Side-chain replacements in a minibinder against an archaeal YgjP-like protein

The target is a YgjP-like metallopeptidase domain-containing protein from Archaea, possibly one domain of it: MLRKASFLLGFSADTDKMLSGACSISGESHYFLGNRYRLNIVHTDGNPKVEIKRKTHIDLHINPKASTEKREETLNNFYRRELKKQLPPLVEKWQKVTGVQVNEVKVKKMKTKWRTSNPKDKRIWLNLELAKNPLKLTEYVIAHEMTHLLEKTHTERFHDLMDSFMPQWEQYKNELNNSVLGHFEWKNA

The starting binder has 64 residues: MSKRYYEIKALVRLKYKFVQQGLMTKEVFEERMAGKRKEAEALSPEEQELILALIDELLELVNQ

Folding the sequences together gives this model.
């Protein structure tokens, strides 16, 4: 339990500071959908890309001269893309369960929040960091934000709705709060 | 009985069902029952008494 949290804090198995154009190294741990993968650097002259191998590795195809920033950007593009793939069926599911419709659900990188929303425009923004967590935590965030279209604040009615839609939601809230971004918390759920 | 009485009763029973199914923990159930006791204060004395008795019974069963 506690060791999983230390991995989510960006701690790599290699504690060396591989600074200055050296960057991400093969063998460090990266999470995807709640599973731990080893990063494998594959040098290429072609376009950067990321792919999953054998359920054990994330292959980062990248130029040997690429900066730390370029490597991070390439990984973030992978996380954004993969999370976006998961969204349509989840949004459809939770619209049926909650009885509300949202206009769009989008993905971006955020420093301190798991999500933000615009209730007026019925729009939800998800942090791409959710792609590192089990998919049920993304489902919780979606359901929680949709429930706010029925009940704006965290009243007894909000809790009754969430209990009915997703009985385990308090457990998922606690899991997010215990992760790296959980520091900055689900303040109002 | 009032509409509100039946709503509270149904929610109490639903949450107990979630505990039986392993979907809601005992701790969360106890917190929800504390909330339902407060909501029951707005009911008639007869209705409140029935809700409180139901809650007491279900909490006893959960803690067996």
């Amino acid at each position: 339990m506690l060791r999983k949290a230390s991995f989510l804090l960006g701690f790599s198995a290699d504690t060396d500071k591989m600074l200055s154009g050296a960057c991400s190294i093969s063998g460090e741990s990266h999470y995807f959908l709640g599973n731990r993968y080893r990063l494998n650097i594959v040098h290429t002259d072609g376009n950067p890309k990321v792919e999953i191998k054998r359920k054990t590795h994330i292959d980062l195809h990248i130029n040997p001269k690429a900066s730390t920033e370029k490597r991070e950007e390439t990984l973030n593009n992978f996380y954004r893309r993969e999370l976006k793939k998961q969204l349509p069926p989840l949004v459809e599911k939770w619209q049926k369960v909650t009885g509300v419709q949202v206009n769009e659900v989008k993905v971006k990188k955020m420093k301190t929040k798991w999500r933000t929303s615009n209730p007026k425009d019925k729009r939800i923004w998800l942090n791409l960091e959710l792609a590192k967590n089990p998919l049920k935590l993304t489902e919780y965030v979606i359901a929680h934000e949709m429930t706010h279209l029925l009940e704006k604040t965290h009243t007894e009615r909000f809790h009754d709705l969430m209990d009915s839609f997703m009985p385990q939601w308090e457990q998922y809230k606690n899991e997010l709060n215990n992760s790296v971004l959980g520091h900055f918390e689900w303040k109002n759920a | 009985m009032s509409k509100r009485y039946y709503e509270i009763k149904a929610l109490v029973r639903l949450k107990y069902k979630f505990v039986q199914q392993g979907l809601m923990t005992k701790e969360v159930f106890e917190e929800r029952m504390a909330g339902k006791r407060k909501e029951a204060e707005a009911l008639s004395p007869e209705e409140q008494e029935l809700i409180l008795a139901l809650i007491d019974e279900l909490l006893e069963l959960v803690n067996q």

The site is an acidic, mostly helical stretch of the target comprising Glu156, His159, Asp160, Asp163, Ser164, Gln168, Trp169 and Glu170, with Pro167 in a loop. Every structure and binding outcome described here is a computed prediction, not a measurement.

The binder presents Leu11, Lys15 and Phe18 from its first helix, Leu23 and Met24 from a loop, and Val28, Glu31, Arg32, Lys36 and Glu39 from its second helix. Each candidate is made from, and compared with, the current lead, which is initially the starting binder. Replacements always refer to binder residues.

1. The candidate carrying Glu31Lys and Ala34Lys, both in the second helix, ranks far better than the starting binder. Glu31 holds a negative charge near target Glu170, whereas Lys31 forms a salt bridge with it. Position 34 makes no consistent target contact as either alanine or lysine. Turning repulsion into attraction is the likeliest explanation, although the replacements are not tested separately, and extra positive charge at 34 may also suit an acidic site. This candidate becomes the current lead.

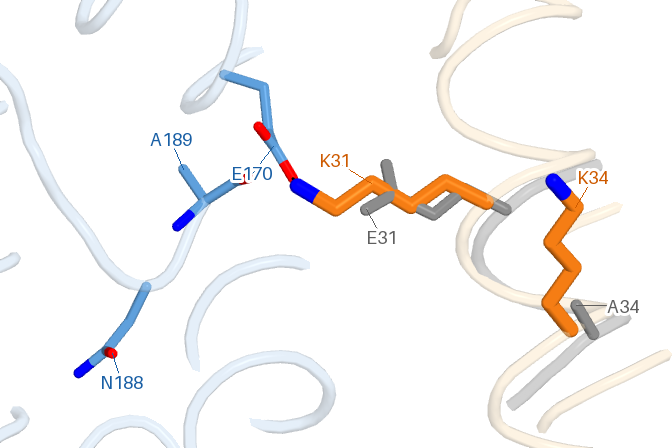
Glu31Lys and Ala34Lys are shown with target Glu170, Asn188 and Ala189, with old side chains in gray, new ones in orange and target residues in blue. Here and below, any dashes link polar atoms that lie close in one sampled model; the text counts only contacts that most of the models share.

2. With Tyr6Arg, Leu23Ala and Pro45Lys, the candidate scores above the current lead. In the loop, Ala23 rests against target Pro167 and Gln168 just as leucine does, so a methyl group suffices for these contacts. Position 6 in the first helix and position 45 in the third make no lasting target contact before or after. The contacts therefore do not explain the gain; added positive charge or a less bulky loop might contribute. All three replacements are carried forward in the new lead.

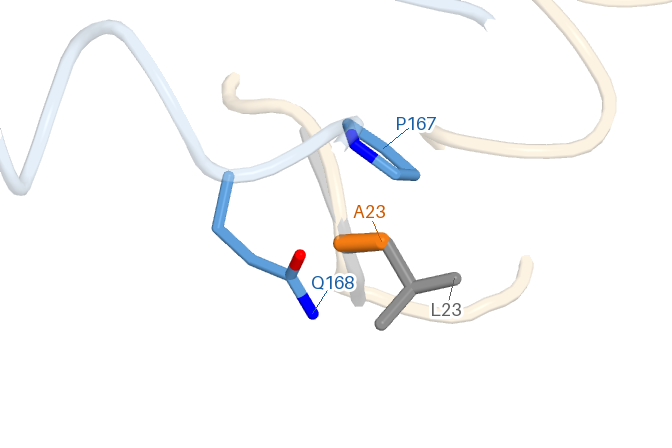
Leu23Ala is shown beside target Pro167 and Gln168.

3. Lys15Arg and Phe18Ile, both in the first helix, give a far poorer predicted binder. In the current lead, Lys15 forms salt bridges with target Asp160 and Asp163, while Phe18 lies against Ser164 and Pro167. The candidate has no reliably predicted binding position, so its new contacts are unknown. Arginine keeps the charge but changes its reach and geometry, and isoleucine substitutes a branched group for a flat ring. Either could spoil the fit, and the lead is retained.

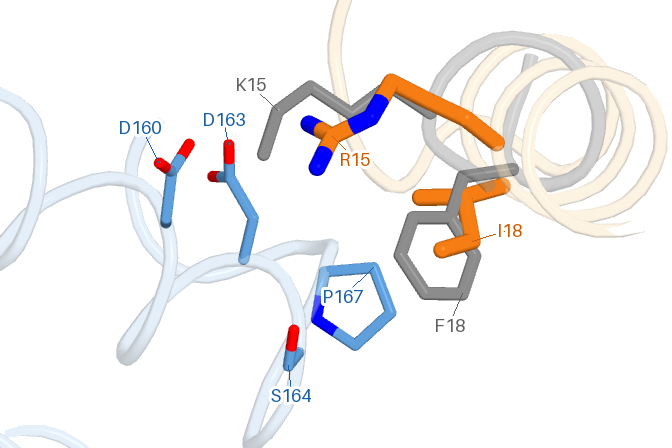
Lys15Arg and Phe18Ile are overlaid on the earlier design's pose, with target Asp160, Asp163, Ser164 and Pro167.

4. Combining Phe18Ile, Val28Ala and Arg32Gln ranks far worse, and the model cannot place the candidate with confidence. In the lead's second helix, Val28 touches target Glu170, and Arg32 lies against His159 and Asp163 while forming salt bridges with Asp163 and Glu170. Neutral glutamine cannot supply those charge pairs, and alanine offers less surface than valine. With the Phe18 ring also gone, no single cause can be assigned. The lead stands.

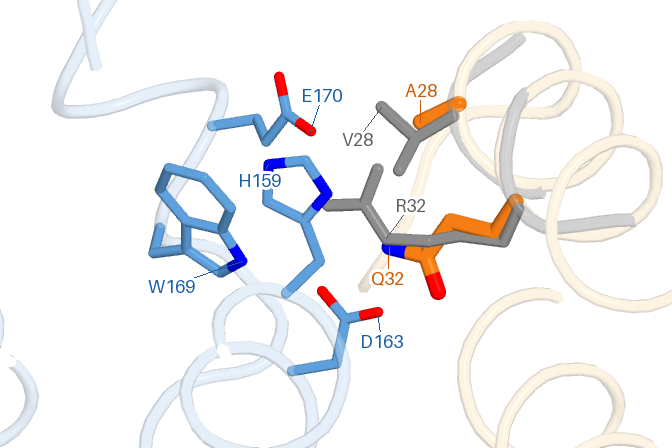
Arg32Gln and Val28Ala are superimposed on the earlier design's pose, near target His159, Asp163, Trp169 and Glu170.

5. The candidate with Leu14Phe, Phe18Tyr and Lys36Arg scores far below the lead and is set aside. Leu14, in the first helix, only grazes target Ser164, and Lys36, in the second, forms a salt bridge with Asp160. Tyrosine preserves the ring at 18 and arginine the charge at 36, yet no dependable binding arrangement emerges. All three side chains grow, so crowding is one possible explanation.

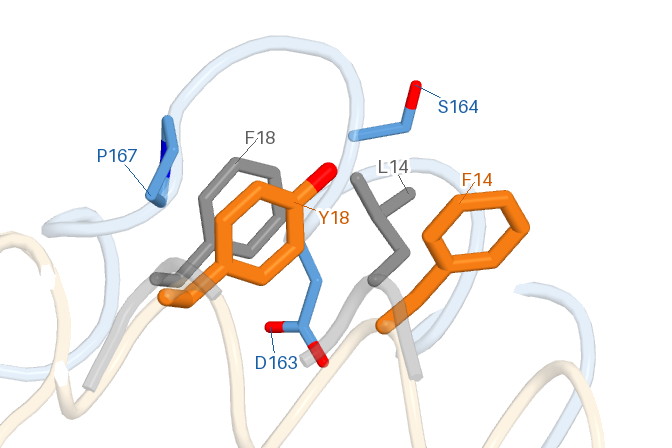
Phe18Tyr and Leu14Phe are shown with target Asp163, Ser164 and Pro167.

6. Met24His, Arg32Leu and Glu39Lys together rank far worse, leaving the lead unchanged. Met24 normally leans from the loop onto target Asp163. Glu39, in the second helix, touches Glu156 and sits near the like charges of Glu156 and Asp160, so lysine looks chemically suitable there. However, leucine cannot make the salt bridges of Arg32, and histidine is more rigid and polar than methionine. The candidate's placement is uncertain, and any benefit from Lys39 could be masked.

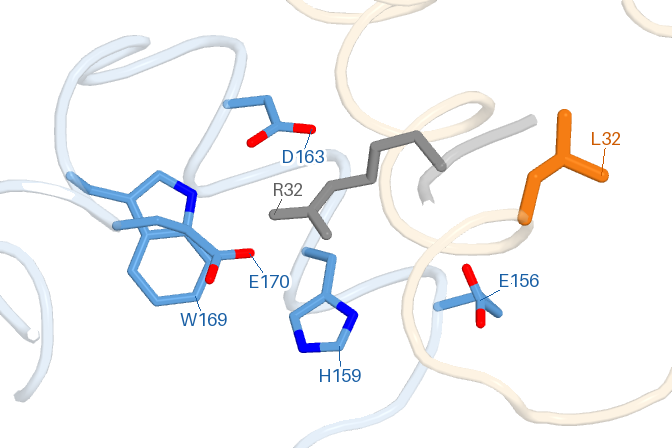
Arg32Leu is laid over the earlier design's pose, among target Glu156, His159, Asp163, Trp169 and Glu170.

7. Pairing Leu11Tyr with Lys15Arg produces a far poorer predicted binder, with no trustworthy model of the complex. In the lead, these residues occupy successive turns of the first helix and both meet target Asp160, Leu11 by close contact and Lys15 by a salt bridge. Larger side chains may not fit around that aspartate. Arg15 has now appeared in two much weaker predictions, though never alone. Neither replacement is kept.

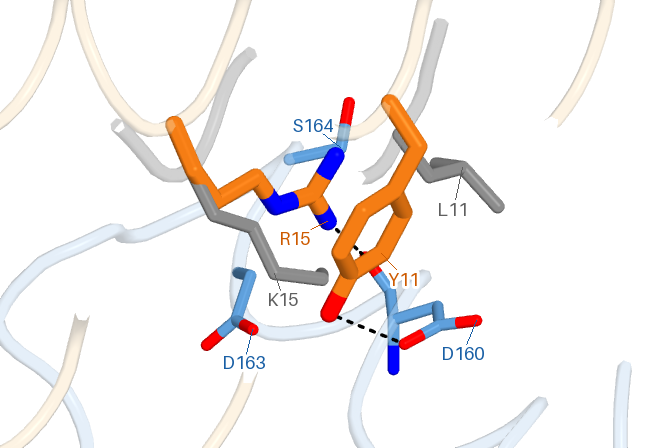
Lys15Arg and Leu11Tyr are shown with target Asp160, Asp163 and Ser164.

8. Val28Asn and Gly35Arg, both in the second helix, score far below the lead. Gly35 scarcely reaches target Glu156, whereas Arg35 lies against it and forms a salt bridge. Meanwhile, Asn28 keeps only a trace of valine's contact with Glu170, and binder Arg32 loses its contact with His159. These losses near the middle of the interface may outweigh a new charge pair at its edge. The lead is retained.

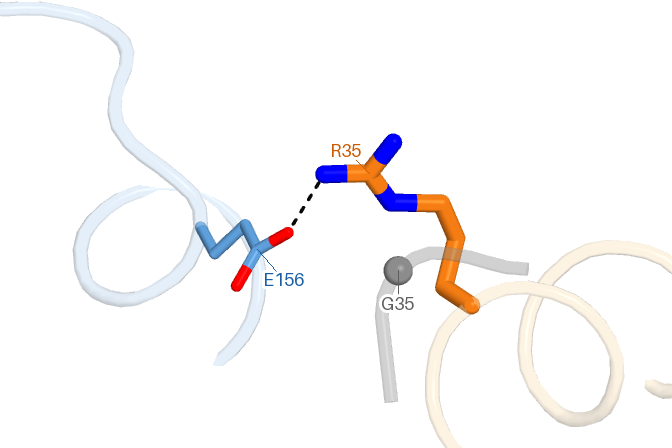
Gly35Arg is shown beside target Glu156.

9. The candidate containing Leu11Lys and Ala23Leu ranks worse and is not carried forward. Lys11 keeps leucine's contact with target Asp160 and adds a salt bridge, while Leu23 touches Pro167 and Gln168 as alanine does. Elsewhere, binder Phe18 loses contact with Ser164, which suggests a small shift of the first helix. The new bridge may also add little, since Asp160 already pairs with Lys15 and Lys36. Which replacement causes the decline is unresolved.

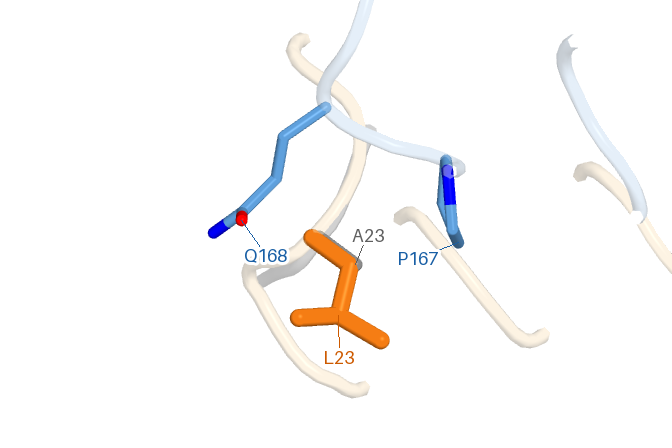
Ala23Leu is shown against target Pro167 and Gln168.

10. Phe18Leu with Met24Ala makes a far poorer predicted binder, whose position on the target is undetermined. Both side chains remain nonpolar but shrink. In the lead, they cover target Ser164 and Pro167, and Asp163, respectively, so the pair probably leaves too little surface to fill this part of the interface. The lead stays in place.

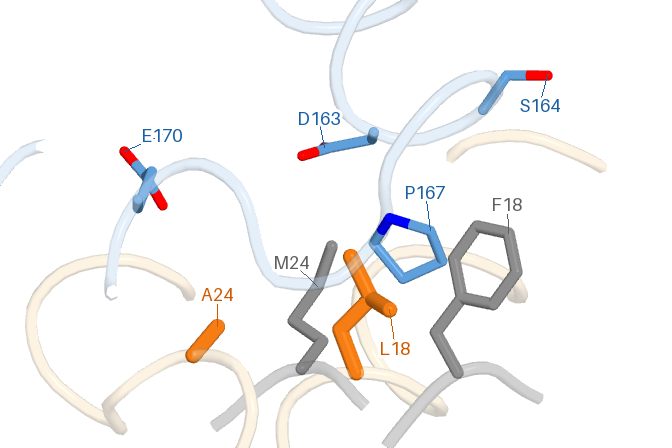
Phe18Leu and Met24Ala are shown with target Asp163, Ser164, Pro167 and Glu170.

11. With Lys15Ala, Ala23His and Arg32Ser, the candidate ranks far worse and is dropped. No convincing complex is predicted. Short, neutral side chains at 15 and 32 cannot reproduce the salt bridges to target Asp160, Asp163 and Glu170, and Asp163 loses both of its charged partners. That is a plausible cause, although histidine also adds bulk to the loop beside target Pro167 and Gln168.

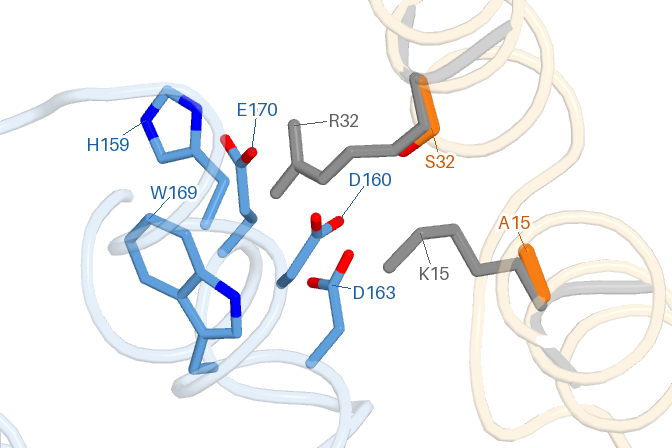
Arg32Ser and Lys15Ala are overlaid on the earlier design's pose, with target His159, Asp160, Asp163, Trp169 and Glu170.

12. Lys15Leu and Met24Gln score far below the lead, which is kept. Both original residues meet target Asp163. Leucine removes the positive charge that serves this aspartate and Asp160, while glutamine puts a polar amide in place of methionine's nonpolar tip. The model finds no secure placement, consistent with a need for charge at 15, nonpolar contact at 24, or both.

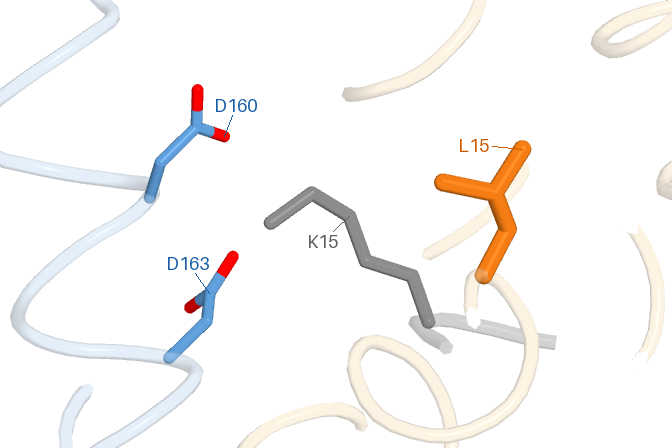
Lys15Leu is superimposed on the earlier design's pose, beside target Asp160 and Asp163.

13. The combination of Leu14Ala, Phe18Met and Glu39Ala ranks far worse and yields no reliable binding geometry. Ala39 removes a negative charge near target Glu156 and Asp160, but also the side chain that touches Glu156. Ala14 trims a marginal contact with Ser164. Flexible methionine may be a poor substitute for a ring against Pro167, since aromatic faces stack well on proline, but its effect is not isolated. The lead is unchanged.

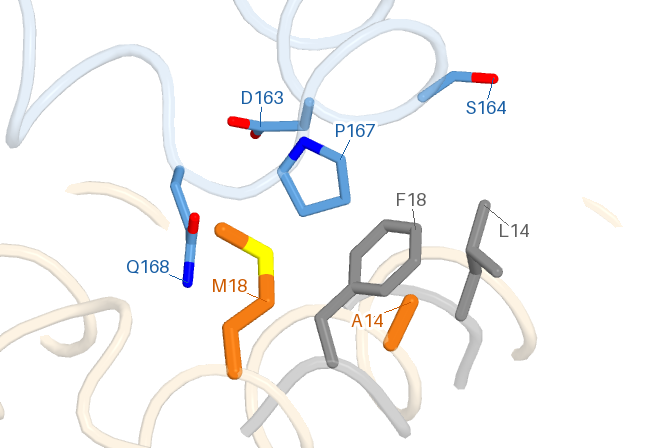
Phe18Met and Leu14Ala are shown with target Asp163, Ser164, Pro167 and Gln168.

14. A candidate bearing Lys15Leu, Met24Ala and Lys31Asn is a far poorer predicted binder, and its placement is again unclear. The replacements remove the charges behind salt bridges to target Asp160, Asp163 and Glu170, and shorten the loop residue covering Asp163. Weaker attraction across the acidic site is a reasonable inference. None of the three is adopted.

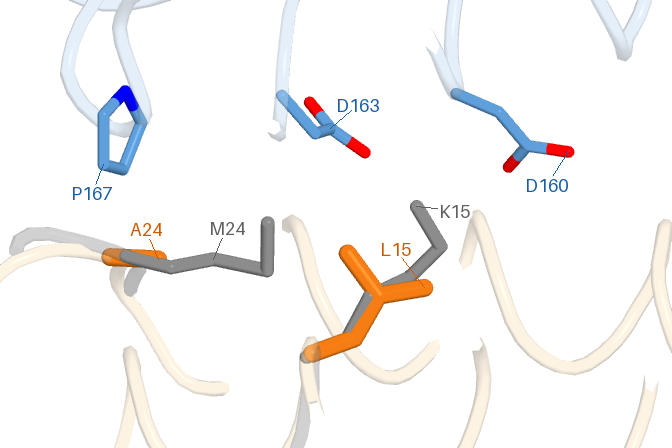
Lys15Leu and Met24Ala are laid over the earlier design's pose, with target Asp160, Asp163 and Pro167.

15. Phe18Leu and Val28Leu score far below the lead, without a credible docked structure. Leucine lacks the ring that meets target Ser164 and Pro167, and it is longer than the valine beside Glu170. Preserving nonpolar character is not enough for this pair, which suggests that shape matters at one or both positions. The lead is retained.

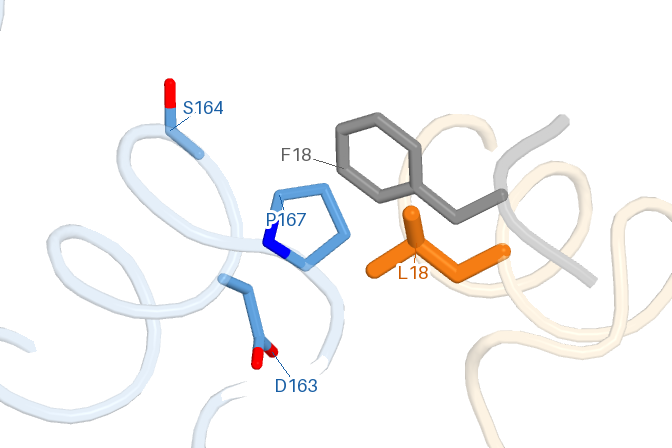
Phe18Leu is shown with target Asp163, Ser164 and Pro167.

The best design overall is candidate 2, which carries Tyr6Arg, Leu23Ala, Glu31Lys, Ala34Lys and Pro45Lys. It ranks far better than the starting binder, and its interface is predicted with confidence.

Its sequence is: MSKRYREIKALVRLKYKFVQQGAMTKEVFEKRMKGKRKEAEALSKEEQELILALIDELLELVNQ

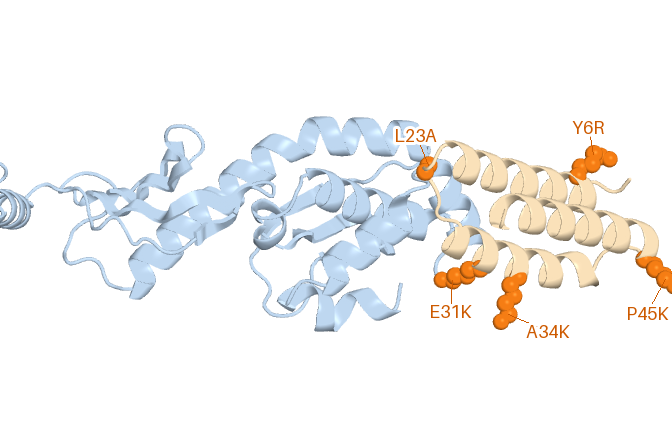
The whole final complex is shown with the target in pale blue, the binder in pale orange and the side chains that differ from the start as orange spheres.

Against this target, the predictions favor positive side chains placed to meet its carboxylates: binder Lys15 for Asp160 and Asp163, Arg32 for Asp163 and Glu170, Lys36 for Asp160, and Lys31 for Glu170. They also favor closely fitting nonpolar residues: Phe18 on Ser164 and Pro167, Met24 on Asp163, Val28 on Glu170 and Leu11 on Asp160. A small alanine suffices at 23. Glu39 remains near like charges, and whether replacing it alone would help is unknown.

The predictions argue against a negative charge at 31, against neutralizing 15 or 32, and against gaining a salt bridge at the expense of existing contacts. Every candidate that alters position 15, 18, 24, 28 or 32 ranks far worse, even when charge or nonpolar character is conserved. Because replacements always come in combination, the individual importance of these positions is inferred, but the modelled interface favors keeping both their chemistry and their shape.